Researcher: A methionine on a helix of ClpS, the bacterial ATP-dependent Clp protease adapter protein, lies among the heavy-chain loops of this antibody Fv.

The target sequence is: MQTKKSSQTKIKIKDFKPNLFKVLLLNDDVTTMDFVVMILINVFNKNQDEAINLMLKIHELGSAVCGIYTKDIAQTKQMEVINLAKKFGFPLKCILKEE

The starting Fv is: VH: EVQLVESGGGLVQPGGSLRLSCAASGFLFFIYRMNWVRQAPGKGLEWVGEIRAKSLGSTTHYAESVKGRFTISRDDSKNSLYLQMNSLKTEDTAVYYCARESEYSHIIRNRGNGEMPWGQGTTVTVSS VL: DIVMTQTPLSLSVTPGQPASISCKSSQSLLGSKGRTLLNWVLQKPGQSPQRLIYEVSNRDSGVPDRFSGSGSGTDFTLKISRVEAEDVGVYYCMQTLEPLTFGQGTKLEIK

Modelled complex:
């Protein structure tokens, strides 16, 4: 092993690239089009055209990637979606997948 | 709460003009197609025209009875739909409703929010 | 234009009895993805129209289950199994396959 750890400015730490996580929304037959677009705009910072296109993709393909973030941010986005879906009474599911 | 509120109706002489407004609230206005529908006194419902969602170019279509005289527009920043009526005739006398229509109903099944809300109507009377 | 033809144009029904309204379209209302875009709208006295049924047979939220829709192709039916006083008004069939068109309306009254 290396007993060095040390003092070193292990530039290696600055070169670290954290694992990224995809945040996906899943289609269902209850969650409204308005709600999905609102989530995409307000939680995932999409513009109107992007939000509409992603909403249609979720419907057509069953899911879509709404953003890619570091783990902590991805978990925050997921929790925001879950909390809003509960508040408005929708079964919208949001999952994470490591990239 | 989803709401549509029409305004701008009134009494006008034949050949005159009026502009109707429909104020929308409680939903994402810009993703919906909007319709104007009218009802003459004692008569049935008659479609006047439509304007499509912004993503579809806000293109318009009109009933033949109003084509060339009426113009539909929308301002998505103000959540507002408009009907400019020119060269009015006595047969244009009616209650005018705005109604929301889903642009994506055949692609997306939104049973819980598949509502087609209508406004309360505004009355236009074209008379000498 | 798609022409929608309703029969009858007027109904007078004793409370508790069934009612049935027919609607025929000049062409099939089958859209892409296999959905038939036929709707039923009720306008109660002094009120704006409200949709009751969409895609032939699906009730909108809050619509009592005594209302049912059926049909296919160009022939559609709205049934009320037991008419109540609150059901009074004018019923329209409406298609959404193309720019909206409506049937002539069927006025439902209570005897």
């Amino acid at each position: 092993m290396q007993t060095k750890k040390s003092s070193q400015t292990k530039i290696k730490i600055k070169d670290f690239k954290p694992n990224l996580f995809k945040v996906l929304l899943l289609n269902d037959d209850v969650t409204t089009m308005d709600f999905v677009v609102m989530i995409l705009i307000n939680v995932f910072n999409k513009n109107q055209d992007e939000a509409i296109n992603l909403m249609l993709k979720i419907h057509e393909l069953g899911s879509a990637v709404c953003g890619i973030y570091t783990k902590d941010i991805a978990q925050t986005k997921q929790m925001e979606v879950i909390n809003l879906a509960k508040k408005f009474g929708f079964p919208l599911k949001c999952i994470l997948k490591e990239e | 709460e989803v709401q549509l509120v029409e305004s701008g109706g009134g009494l006008v002489q034949p050949g005159g003009s009026l502009r109707l407004s429909c104020a929308a609230s409680g939903f994402l206005f810009f993703i919906y197609r909007m319709n104007w529908v009218r009802q003459a006194p004692g008569k049935g419902l008659e479609w006047v025209g439509e304007i499509r969602a912004k993503s579809l170019g806000s293109t318009t279509h009109y009933a033949e009875s109003v084509k060339g005289r009426f113009t539909i527009s929308r301002d998505d920043s103000k959540n507002s739909l408009y009907l400019q009526m020119n060269s009015l005739k006595t047969e244009d006398t009616a209650v005018y409703y705005c109604a929301r229509e889903s642009e994506y109903s055949h692609i997306i099944r939104n049973r819980g929010n598949g509502e087609m809300p209508w406004g309360q109507g505004t009355t236009v009377t074209v008379s000498s | 234009d798609i022409v929608m033809t309703q029969t009858p144009l007027s109904l007078s029904v004793t409370p508790g009895q069934p009612a049935s309204i027919s609607c025929k379209s000049s062409q099939s209302l089958l859209g892409s993805k296999g959905r038939t875009l036929l709707n039923w709208v009720l306008q109660k006295p002094g009120q704006s129209p409200q949709r009751l049924i969409y895609e032939v047979s699906n009730r909108d939220s809050g619509v009592p289950d005594r209302f049912s829709g059926s049909g296919s192709g160009t022939d559609f039916t709205l049934k009320i199994s037991r008419v109540e006083a609150e059901d009074v008004g004018v019923y329209y069939c409406m298609q959404t396959l193309e720019p909206l068109t409506f049937g002539q309306g069927t006025k439902l009254e209570i005897k």

How do the two meet?

Modeller: Everything said here about structures and binding comes from computational prediction, not measurement. Numbering runs sequentially along each chain. Your methionine is target Met33, contacted by VH Ile31 and Tyr32 in CDR-H1 and VH Tyr104, Ile108 and Asn110 in CDR-H3. Each design is compared with its parent, the best one so far.

Researcher: What do VH L28D and N113Y do?

Modeller: They give a far poorer predicted binder. In the parent, VH Leu28 rests against target Asp34, Val37 and Met38, and VH Asn113 against target Thr32. The variant has no reliable pose. An aspartate plausibly suits that greasy, partly acidic patch badly, but the bulky tyrosine may also contribute.

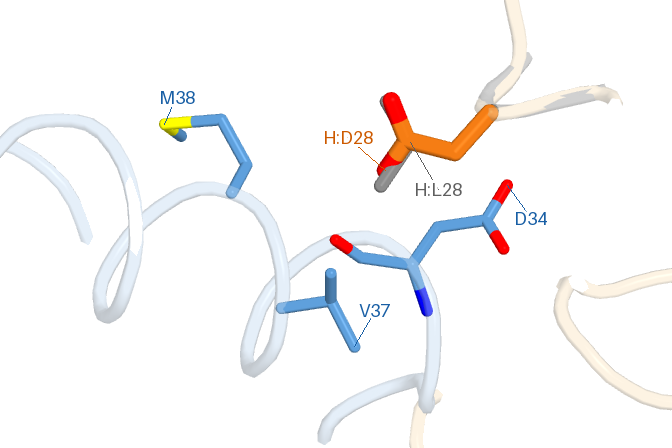
VH L28D on the parent's pose near target Asp34, Val37 and Met38, with the old side chain gray, the new one orange and target residues blue. Only one of the repeated predictions is pictured each time, with dashes for its possible hydrogen bonds; the text counts only contacts that most of the models share.

Researcher: And VH K54S with N113S?

Modeller: Predicted binding is about the same, so the parent stays. VH Lys54 in CDR-H2 gives up a hydrogen bond to target Gln48, and VH Ser113 only grazes target Thr32 and Met33. Neither original contact seems essential.

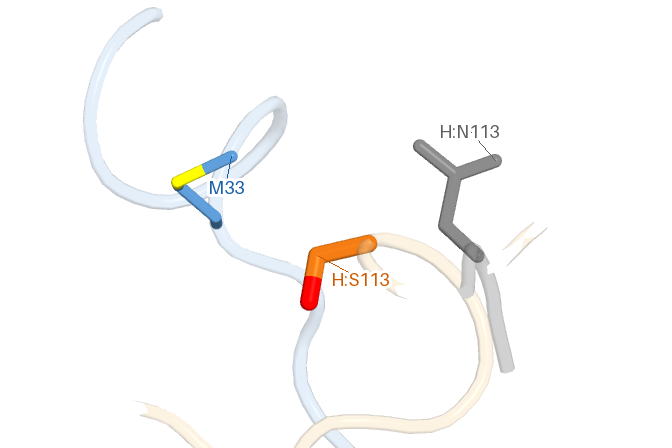
VH N113S beside target Met33.

Researcher: What about VH F27L and Y104P?

Modeller: This design is a much poorer predicted binder. VH Phe27 only brushes target Asp34, whereas VH Tyr104 covers target Met33, Ile52, Met55 and Leu56. No dependable pose emerges. I suspect the proline, which removes a broad ring from a hydrophobic surface and constrains the loop's backbone.

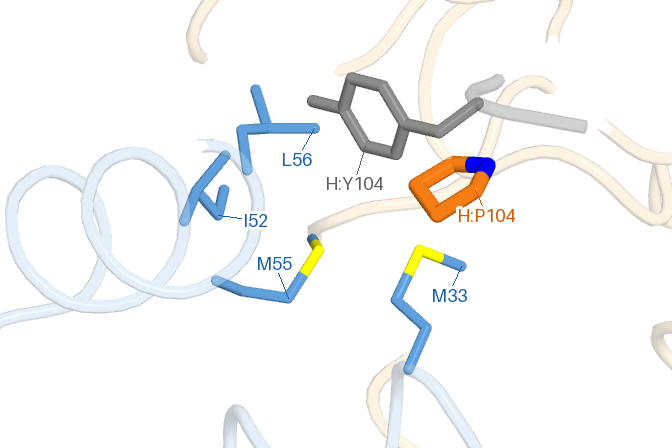
VH Y104P on the parent's pose, with target Met33, Ile52, Met55 and Leu56.

Researcher: How do VH S55H and N113D fare?

Modeller: They make a better predicted binder, which becomes the parent. VH His55 settles against target Ile52, which the serine hardly reaches. VH Asp113 holds no steady contact, and packing is lost between VH Tyr104 and target Ile52 and between VH Ile108 and target Met33. Histidine's longer reach may explain the gain, though neither substitution is isolated.

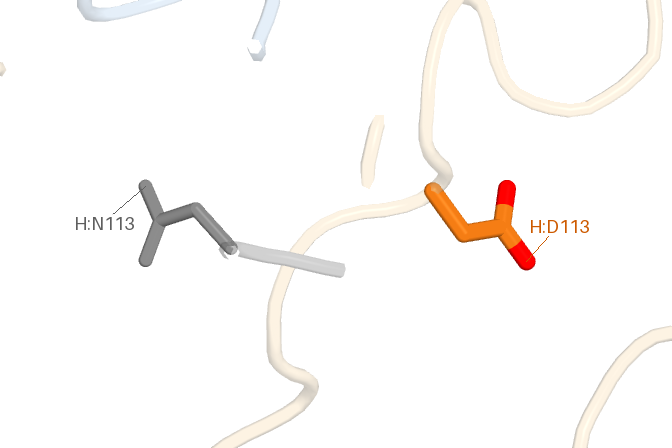
VH N113D, with no target residue close enough to draw.

Researcher: What comes of VH F30N with G112H?

Modeller: A poorer predicted binder. VH Phe30 lies against target Ile41, Gln48 and Ile52, and asparagine keeps none of this. VH His112 reaches target Val30, but the pose shifts, carrying VH Leu28 from its patch to target Phe35 and Phe88. The phenyl ring may help hold CDR-H1 in place.

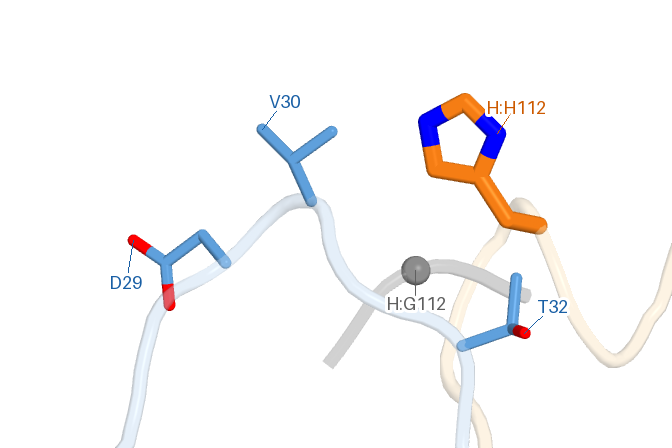
VH G112H near target Asp29, Val30 and Thr32.

Researcher: And VH Y32E with I107E?

Modeller: That pair is a poorer predicted binder than the parent. VH Tyr32 contacts target Met33 and hydrogen-bonds to target Asp34, while glutamate puts a negative charge beside that aspartate, probably repelling it. VH position 107 also loses its backbone hydrogen bond to target His59.

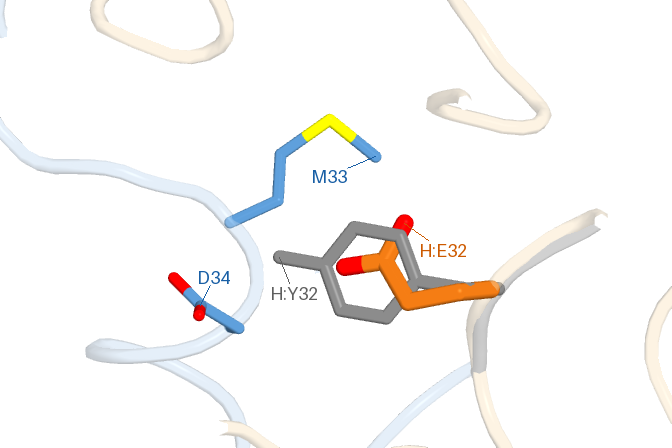
VH Y32E beside target Met33 and Asp34.

Researcher: What about VH Y32S with R111N?

Modeller: It is also a poorer predicted binder. Serine loses the tyrosine's contacts and the pose moves, with a new salt bridge from VH Arg100 to target Asp34 failing to compensate. VH Arg111 only skims target Asp29 and Thr32 in the parent, so the missing tyrosine is the likelier cause, even without repulsion.

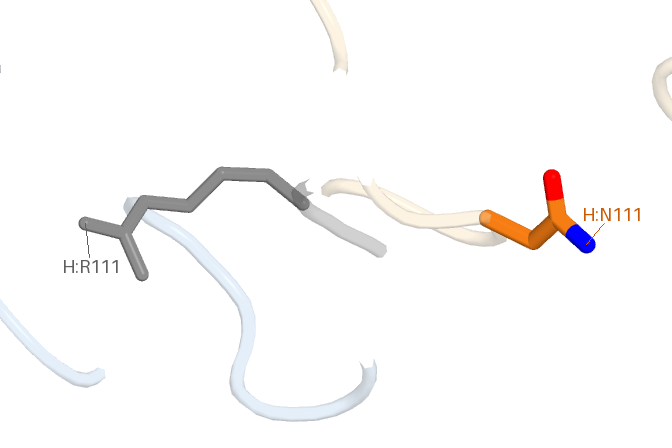
VH R111N, with no target residue near enough to show.

Researcher: How does VH F30I with R109K compare?

Modeller: It is a far poorer predicted binder. The parent has the VH Phe30 packing and a backbone hydrogen bond from VH Arg109 to target His59, but the variant cannot be placed with confidence. Lysine preserves the charge, so perhaps branched isoleucine cannot replace a flat ring.

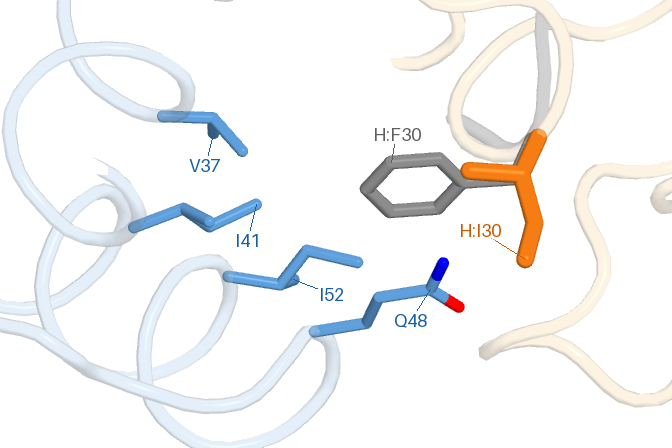
VH F30I on the parent's pose, with target Val37, Ile41, Gln48 and Ile52.

Researcher: And VH K54T with H55F?

Modeller: The result is a much poorer predicted binder. The bond to target Gln48 goes, and VH Phe55 sits on target Val37 and Ile41 instead of Ile52. In this altered pose, VH Tyr104 leaves target Met55 and Leu56. Since serine is tolerated at VH position 54, the phenylalanine may be favoring a competing placement.

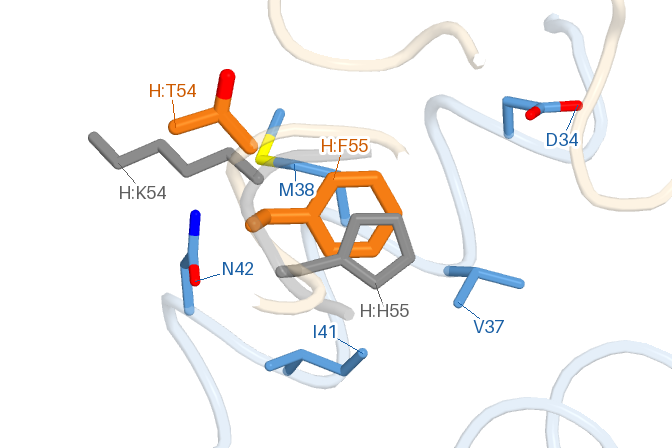
VH H55F and K54T with target Asp34, Val37, Met38, Ile41 and Asn42.

Researcher: What do VH R109T and N110K do?

Modeller: They leave predicted binding essentially unchanged and are not kept. VH Lys110 trades packing on target Asp29 for hydrogen bonds to target Asn27 and the backbone of Asp28 and Thr31. Meanwhile, VH position 109 loses its bond to target His59, and VH Ile31 and Tyr32 leave target Met33. Gains and losses may cancel.

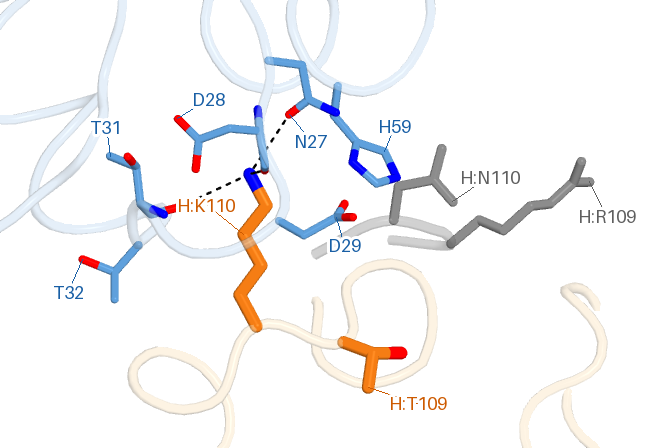
VH N110K and R109T with target Asn27, Asp28, Asp29, Thr31 and His59.

Researcher: What about VH I31L with K54L?

Modeller: This is a poorer predicted binder. VH Ile31 contacts target Met33, Asp34 and Ile52, whereas its replacement meets Asp34, Phe35 and Met38 in a displaced pose. VH Leu54 cannot hydrogen-bond to target Gln48, and VH Leu28 slides to target Phe88 and Phe90. This pair alone cannot show which substitution is responsible.

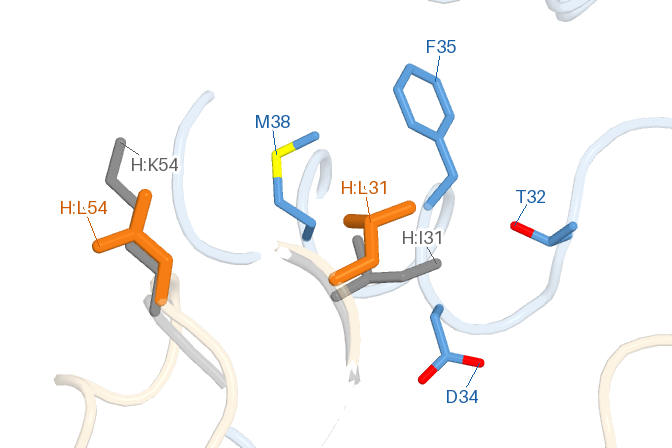
VH I31L and K54L with target Thr32, Asp34, Phe35 and Met38.

Researcher: And VH F27H with F30T?

Modeller: Together they yield a poorer predicted binder. VH His27 loses a faint contact with target Asp34, and VH Thr30 merely brushes target Phe88. VH Leu28 again abandons its patch, consistent with a small polar residue failing to anchor the loop as VH Phe30 does.

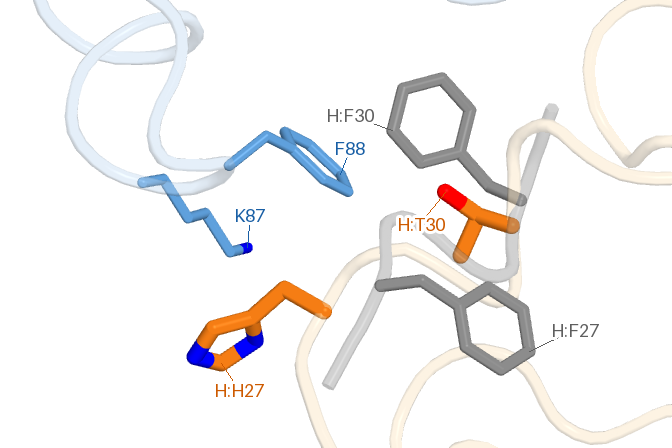
VH F30T and F27H near target Lys87 and Phe88.

Researcher: How does VH I31L with VL E98G fare?

Modeller: It is a better predicted binder and becomes the parent. VH Leu31 keeps target Asp34 and Ile52 and exchanges Met33 for Val37. VH Leu28 gains a backbone hydrogen bond to target Asp34, and VH Ile108 regains target Met33 as VH Tyr32 loses it. VL position 98, in CDR-L3, has no stable contact before or after. Leucine may seat CDR-H1 better, but its earlier showing suggests that the accompanying substitution matters.

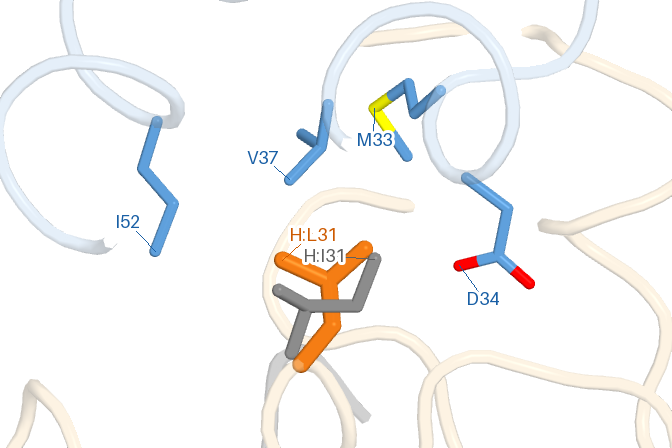
VH I31L among target Met33, Asp34, Val37 and Ile52.

Researcher: What follows from VH F30N with N110L?

Modeller: A far poorer predicted binder. VH Leu110 rests on target Met33, which asparagine only grazes, but VH position 30 loses its contact with target Gln48. VH Leu28 drifts to target Phe35 and Phe88 and loses its new hydrogen bond. That recurring drift points toward the missing ring.

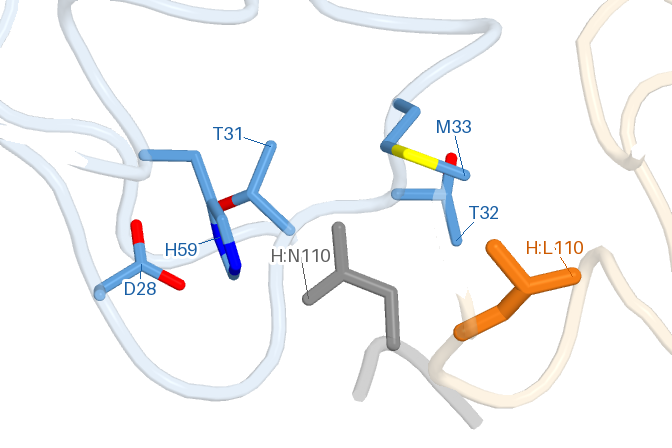
VH N110L with target Asp28, Thr31, Thr32, Met33 and His59.

Researcher: And VH F30N with N110I?

Modeller: This too is a much poorer predicted binder. Its pose is too uncertain to say what replaces the VH Phe30 packing or the light contacts of VH Asn110. VH F30N is the common factor, although a hydrophobic residue at VH position 110 may add to the cost.

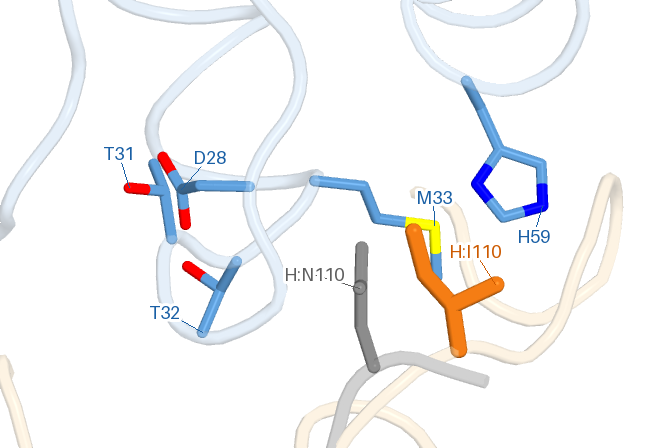
VH N110I with target Asp28, Thr31, Thr32, Met33 and His59.

Researcher: What about VH L31M with Y104R?

Modeller: They produce a far poorer predicted binder. VH Met31 retains target Val37 and Ile52, but VH Arg104 holds none of the tyrosine's contacts with target Met33, Met55 and Leu56. Gains elsewhere, such as VH His106 on target Met33, do not make up for it. A charged side chain probably suits this nonpolar surface badly.

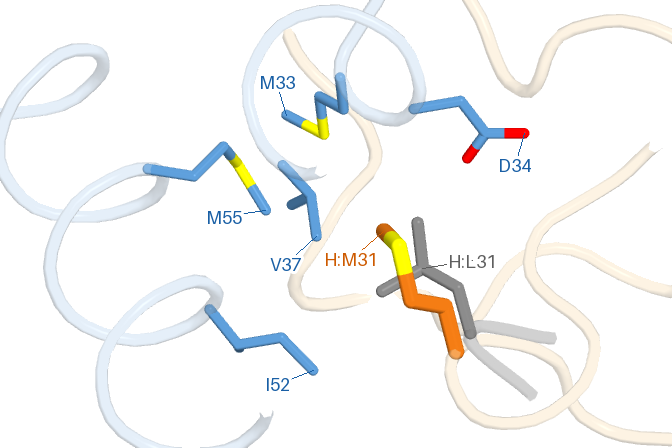
VH L31M with target Met33, Asp34, Val37, Ile52 and Met55.

Researcher: How do VH A53I and L56A compare?

Modeller: They give a better predicted binder, and both carry forward. VH Ile53 just reaches target Ile52, which alanine does not, and VH position 56 has no steady contact either way. Nearby, VH His55 gains packing on target Asp49 and a hydrogen bond to target Asn53, while VH Phe30 recovers target Ile52. The benefit may be indirect, through a reseated CDR-H2, despite VH Leu28 losing target Met38.

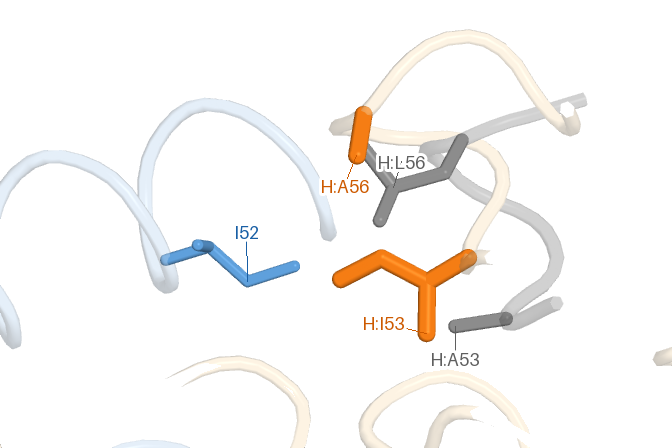
VH A53I and L56A with target Ile52.

Researcher: And VH L31I with R111K?

Modeller: Predicted binding is about level, and the parent stays. VH Ile31 drops target Val37 but keeps Met33, Asp34 and Ile52, while VH Lys111 comes into slight contact with target Asp29. Either leucine or isoleucine appears to serve at VH position 31 here.

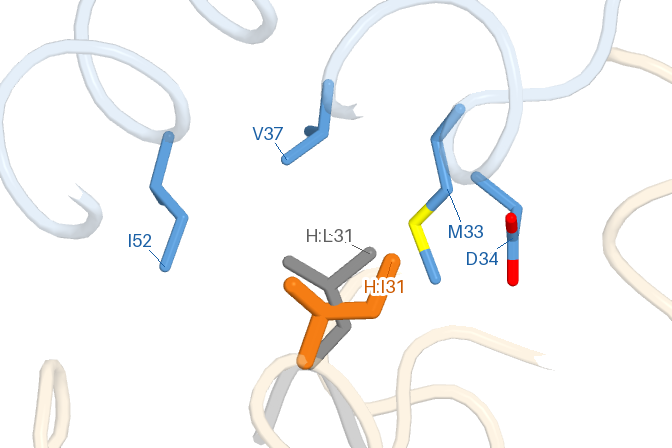
VH L31I among target Met33, Asp34, Val37 and Ile52.

Researcher: Which design is best overall?

Modeller: The one carrying VH I31L, A53I, S55H, L56A and N113D with VL E98G. It is a far better predicted binder than the start, with a confidently modelled interface.

Its sequence is: VH: EVQLVESGGGLVQPGGSLRLSCAASGFLFFLYRMNWVRQAPGKGLEWVGEIRIKHAGSTTHYAESVKGRFTISRDDSKNSLYLQMNSLKTEDTAVYYCARESEYSHIIRNRGDGEMPWGQGTTVTVSS VL: DIVMTQTPLSLSVTPGQPASISCKSSQSLLGSKGRTLLNWVLQKPGQSPQRLIYEVSNRDSGVPDRFSGSGSGTDFTLKISRVEAEDVGVYYCMQTLGPLTFGQGTKLEIK

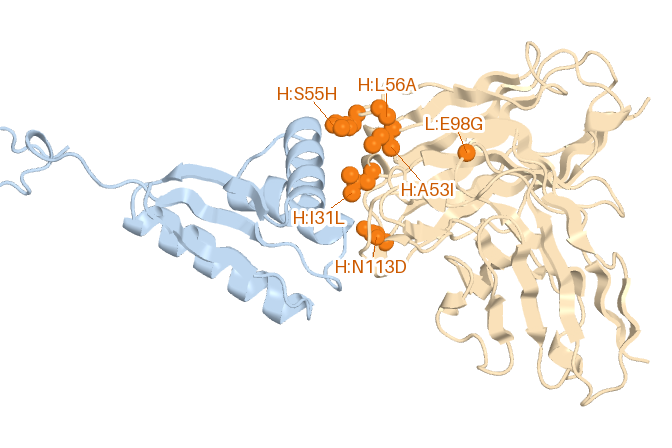
The final complex, with the target pale blue, the binder pale orange and side chains that differ from the start as orange spheres.

Researcher: So what does this target want from a binder?

Modeller: The predictions favor hydrophobic cover for its helices, edged with hydrogen bonds, though paired substitutions make each position's role an inference. Aromatic rings suit VH position 30, against target Val37, Gln48 and Ile52, and VH position 104, across target Met33, Ile52, Met55 and Leu56. Target Asp34 takes hydrogen bonds from VH Tyr32 and the backbone of VH Leu28, with leucine or isoleucine alongside at VH position 31.

Histidine is favored at VH position 55, where it can both lie on target Ile52 and hydrogen-bond to target Asn53. In CDR-H3, the VH Ile107 backbone and VH Ile108 hold target His59, and VH Asp113 bonds to the backbone of target Met33 in the final model.

The predictions argue against acidic residues facing target Asp34, phenylalanine at VH position 55, and giving up the rings of VH Phe30, Tyr32 or Tyr104. New contacts are not expected to help when they come with CDR-H1 sliding toward target Phe35 and Phe88.